# Designing a nanobody against a Bacillaceae glutaredoxin family protein

Target, a glutaredoxin family protein from Bacillaceae: MNYILYTIDGCSKCHMARKHLLEENIPFLEINILKNPSAAIQLKKKMKEIIAPVLVSDDRIIVGSDILLMKGEIR

Starting nanobody (VHH), numbered sequentially along the chain: QVQLQESGGGLVQPGGSLTLSCAASGYTSSINAYGWFRQAPGKENEGVAAIFVSIGDTTYADSVKGRFTISRDNAKDTVYLRMNSLKPEDTAIYYCASSDSFGPRREFYDYWGQGTQVTVSS

All structures and binding outcomes here were computed rather than measured.

## CDR3 and CDR1 along the target's loops

The starting nanobody served as the template, the best design so far against which each variant was compared. The first change, G103K, replaced a CDR3 glycine that only grazed target I50. This variant was predicted to behave as a severely compromised binder. It could not be placed confidently on the target, perhaps because a long, charged side chain did not fit beside the nonpolar I50.

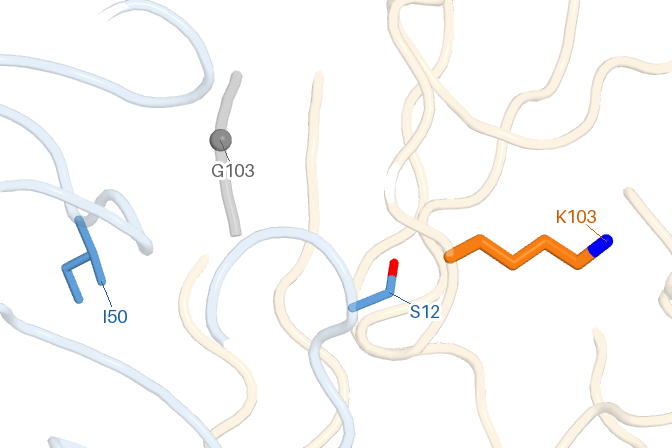
G103K laid onto the template's pose near target S12 and I50, with the old side chain gray, the new one orange and target residues blue. Only one of the repeated predictions is pictured each time, with dashes for its possible hydrogen bonds; some don't hold up in repeat predictions, and the text doesn't count them.

N32K changed a CDR1 asparagine that rested against target I8 and hydrogen-bonded to the backbone of target D9. The change reduced predicted affinity. No reliable binding mode emerged. Lysine probably could not reproduce a hydrogen bond made at the short reach of an asparagine amide.

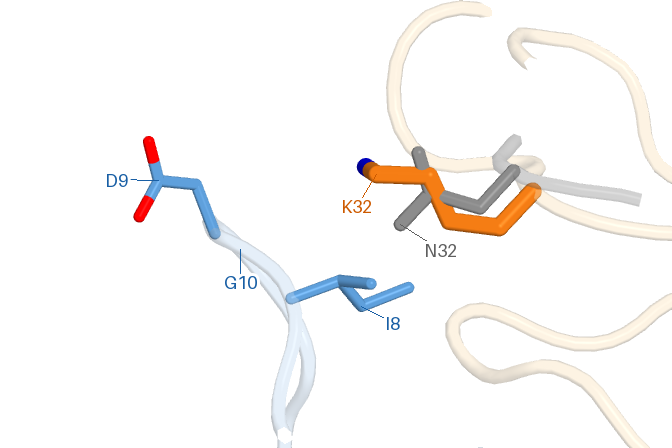
N32K beside target I8, D9 and G10.

D100L replaced a CDR3 aspartate that lay against target C11, hydrogen-bonded to target S12 and its backbone, and formed a salt bridge with target K13. With D100L in place, modelled binding was weaker than for the template. The pose became uncertain. Leucine is similar in size but offers neither hydrogen-bond acceptors nor charge, which likely explains the loss.

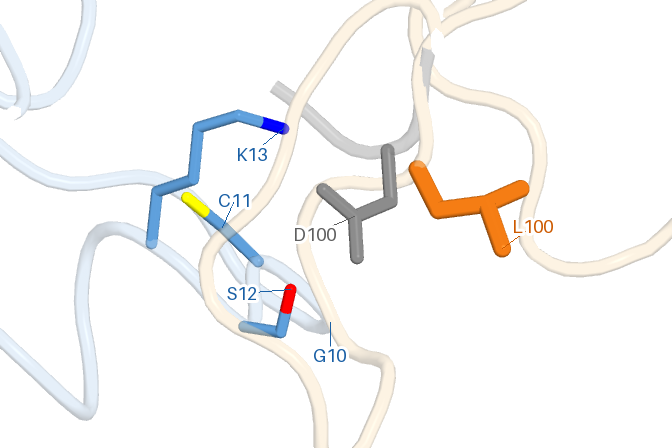
D100L laid onto the template's pose near target G10, C11, S12 and K13.

## CDR3 at the V63 patch and the C11 loop

F108H altered a CDR3 phenylalanine that covered target I51, V63 and G64. The variant behaved as a compromised binder in the prediction. Its position on the target was unresolved. A smaller, more polar ring was presumably a poorer partner for this nonpolar patch.

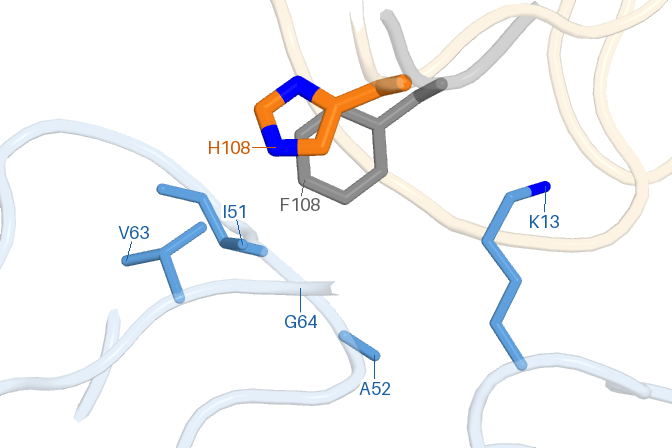
F108H among target K13, I51, A52, V63 and G64.

F108W put a larger ring in place of the same phenylalanine over target I51, V63 and G64. This change lowered computed affinity. Tryptophan still touched all three residues, so the contacts did not explain the drop. The patch may simply have matched the shape of phenylalanine better.

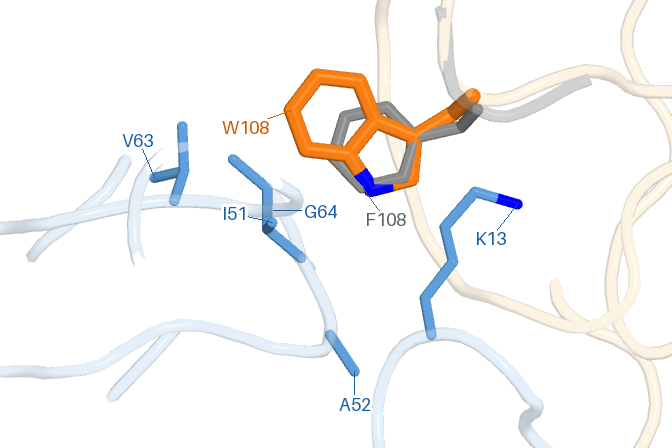
F108W among target K13, I51, A52, V63 and G64.

S101G removed a CDR3 serine side chain that brushed target I8, C11, K13 and A52. With this change, predicted binding was far weaker than for the template. No dependable pose was found. Glycine adds backbone freedom, so it may have loosened the loop between two well-connected binder residues, D100 and F102.

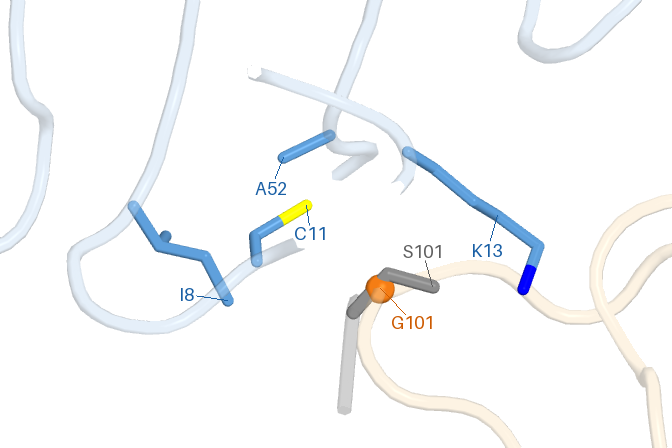
S101G near target I8, C11, K13 and A52.

D100E lengthened the aspartate that engaged target C11, S12 and K13 while preserving its charge. The variant was modelled as a much poorer binder. It had no confidently placed complex. Charge alone was evidently insufficient, and the extra methylene probably pushed the carboxylate out of register with target S12.

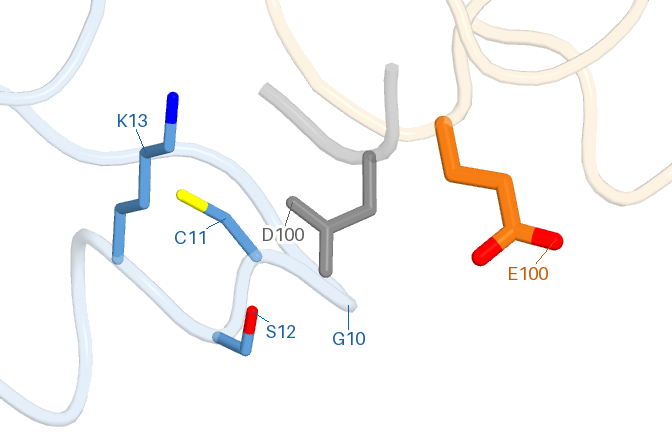
D100E near target G10, C11, S12 and K13.

## CDR2 beside L34 and I50

S54T added a methyl group to a CDR2 serine at the edge of contact with target L34. The change left predicted affinity about the same, and the template was retained. Threonine settled against L34, while binder R105 lost its salt bridge with target E49. The gain and loss may have offset each other, or neither may have mattered much.

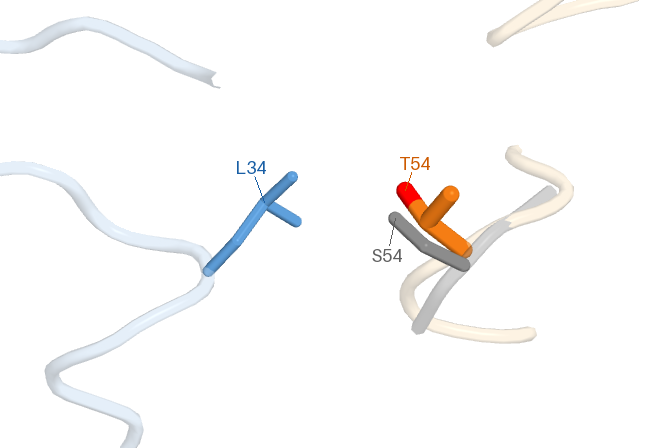
S54T beside target L34.

F52Y added a hydroxyl to a CDR2 phenylalanine that lightly touched target I50. With F52Y in place, computed binding was stronger, and this variant became the template. Tyrosine itself still only skimmed I50. Elsewhere, binder P104 gained contact with target I51, binder F108 gained a backbone hydrogen bond to target K13, and binder F102 lost contact with target L34. The benefit therefore seemed indirect, perhaps arising from a small shift in how CDR3 sat.

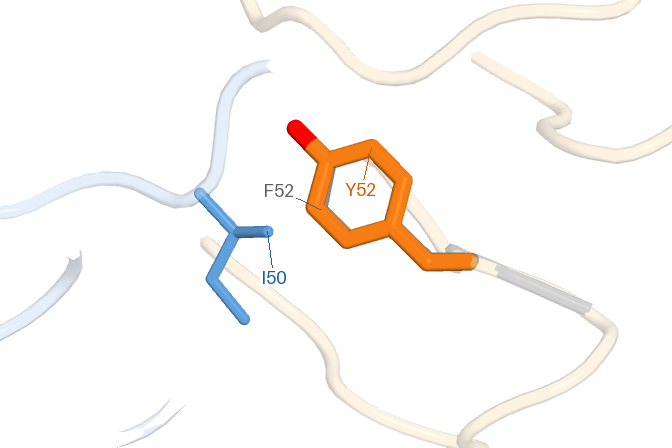
F52Y beside target I50.

## CDR3 from S12 to I51

D100S, made on the template carrying F52Y, shortened and neutralized the aspartate that met target C11, S12 and K13. The variant was predicted to be a badly compromised binder. Serine kept the hydrogen bonds to S12 but lost the C11 contact and the K13 salt bridge, and binder F108 lost its hydrogen bond to K13. Together with leucine and glutamate, this suggested that the site needed both the charge and the length of aspartate.

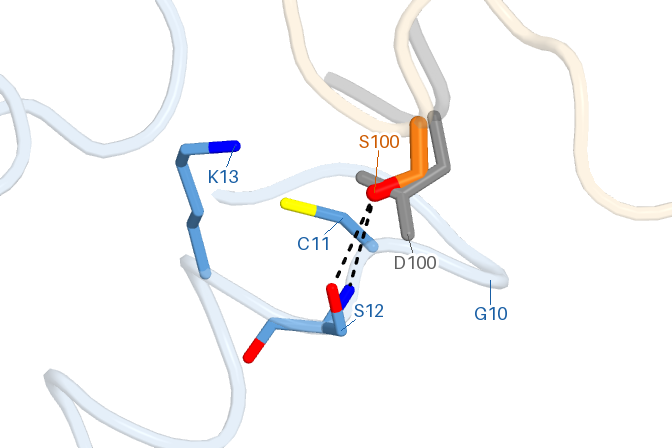
D100S near target G10, C11, S12 and K13.

P104N replaced a CDR3 proline that leaned on target E49 and I51. The change spared modelled affinity, and the template stayed as it was. Asparagine made only marginal contact with E49, but binder Y52 closed onto target I50 and binder F102 regained target L34. These adjustments may have compensated for the proline's lost packing.

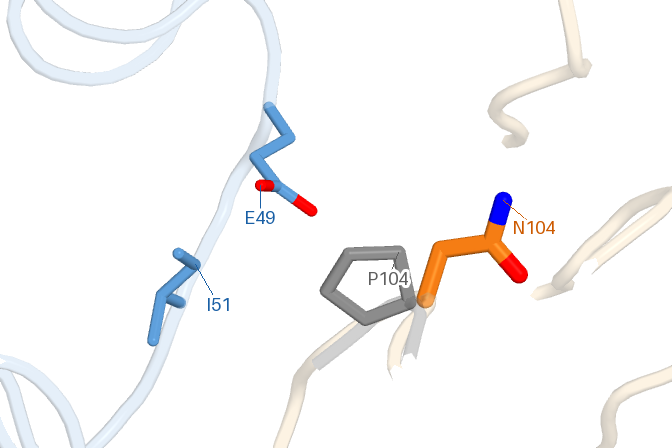
P104N beside target E49 and I51.

G103S gave a small polar side chain to the glycine that grazed target I50. With G103S in place, predicted binding was far stronger, and the change joined F52Y in the template. Serine touched target I50 and I51 only lightly. However, binder Y52 now pressed against I50 and hydrogen-bonded to its backbone, while binder F102 gave up I50 and recovered target L34. Serine may have steadied the loop in a shape that helped its neighbors, in a space too tight for lysine.

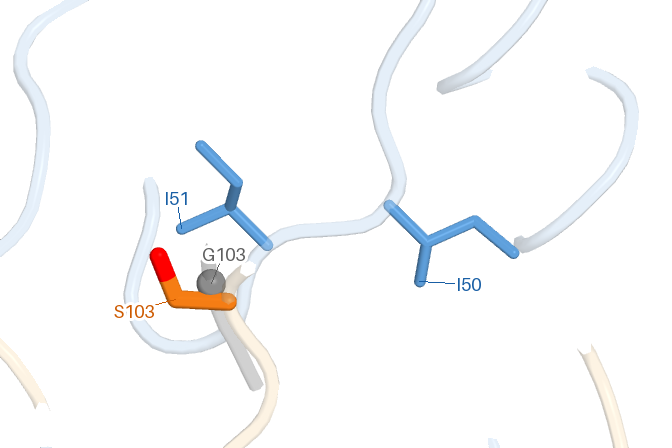
G103S beside target I50 and I51.

## The CDR2 tip and the flanks of CDR3

S54F placed an aromatic ring at the CDR2 serine that scarcely reached target L34. The variant behaved as a binder equivalent to the template in the prediction and was not carried forward. Phenylalanine lay against L34, and binder F102 picked up contact with target I33. As with threonine, extra packing on L34 brought no clear benefit, suggesting a tolerant position at the rim of the interface.

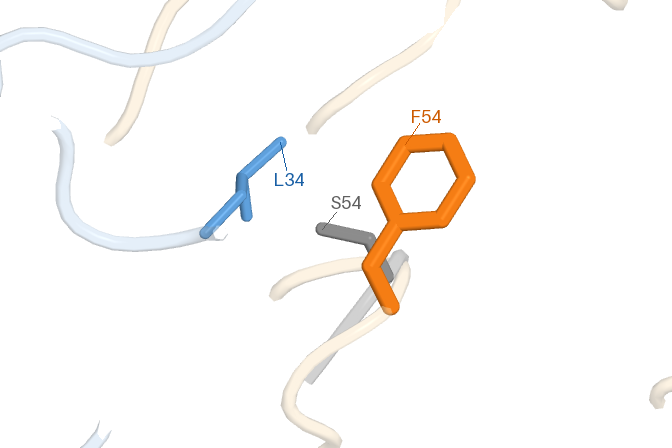
S54F beside target L34.

F108I put a branched aliphatic residue in place of the phenylalanine that covered target I51, V63 and G64 and made a backbone hydrogen bond to target K13. The change sharply reduced predicted affinity. The complex could not be modelled with confidence. Since histidine and tryptophan had also fallen short, the patch seemed to require phenylalanine's particular flat shape and size as well as its hydrophobicity.

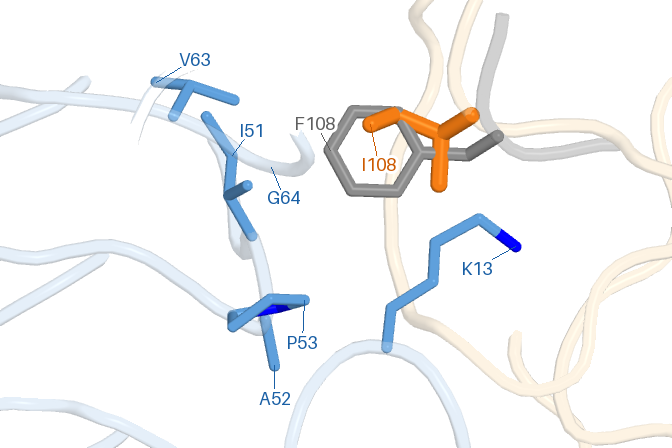
F108I among target K13, I51, A52, P53, V63 and G64.

I55Y enlarged a CDR2 isoleucine that, in this template, only brushed target L34 and I50. With I55Y in place, computed binding was much weaker. Tyrosine contacted target L34, A40 and I50, and binder F102 gained target I33, but binder D57 lost its packing on I50. The bulky ring may have crowded its CDR2 neighbors, although the contacts did not account for so large a drop.

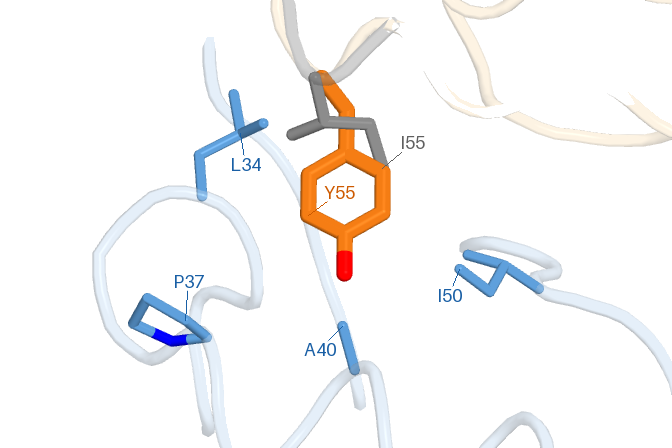
I55Y near target L34, P37, A40 and I50.

S99I replaced a CDR3 serine in slight contact with target K13. The variant was predicted to behave as a far poorer binder. No trustworthy pose was obtained. A larger, nonpolar side chain may have disturbed the surroundings of K13, which formed salt bridges with both D100 and D110 of the binder.

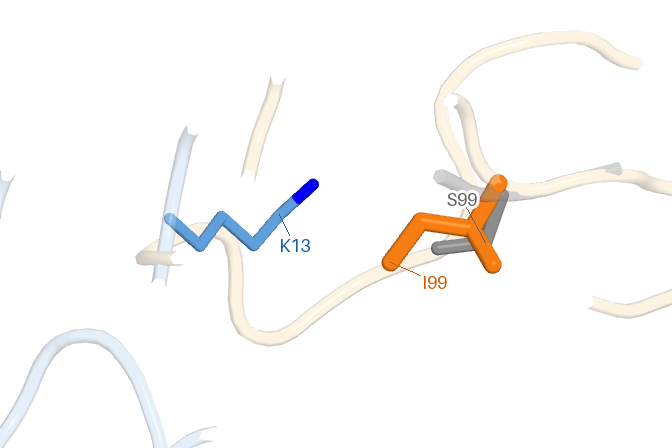
S99I laid onto the template's pose beside target K13.

## The interface as a whole

The best design carried F52Y and G103S. It had a confidently modelled interface and was predicted to bind far better than the starting nanobody.

Final nanobody: QVQLQESGGGLVQPGGSLTLSCAASGYTSSINAYGWFRQAPGKENEGVAAIYVSIGDTTYADSVKGRFTISRDNAKDTVYLRMNSLKPEDTAIYYCASSDSFSPRREFYDYWGQGTQVTVSS

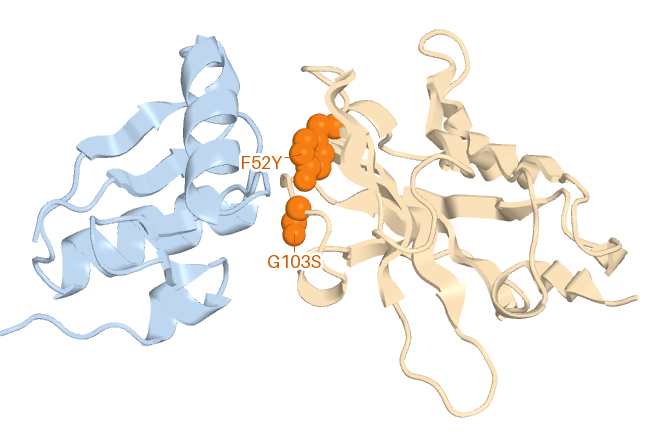
The final complex, with the target pale blue, the binder pale orange and the side chains that differ from the start as orange spheres.

The predictions favored a binder that met the target's C11 to K13 segment with precisely placed polar groups. Aspartate at binder position 100 did this best, with D110 also pairing with target K13. Nearby, they favored asparagine over lysine at binder position 32, against target I8 and D9.

On the nonpolar surface, they favored phenylalanine at binder position 108, over target I51, V63 and G64. Binder F102 covered target I8, L34 and I51 and made a backbone hydrogen bond with target A52, while binder D57 and R105 paired with target K44 and E49. F102, D57, R105 and D110 were never varied, so their importance was inferred from contacts alone.

Around target I50, the predictions favored small additions: tyrosine at binder position 52 and serine at 103. Binder positions 54 and 104 tolerated the changes tried. The changes to avoid were those that altered the fit of D100 or F108, put glycine at 101, or added bulk at 32, 55 or 99, along with lysine at 103. A light contact did not mean that a position was free to change, and added contacts did not guarantee stronger predicted binding.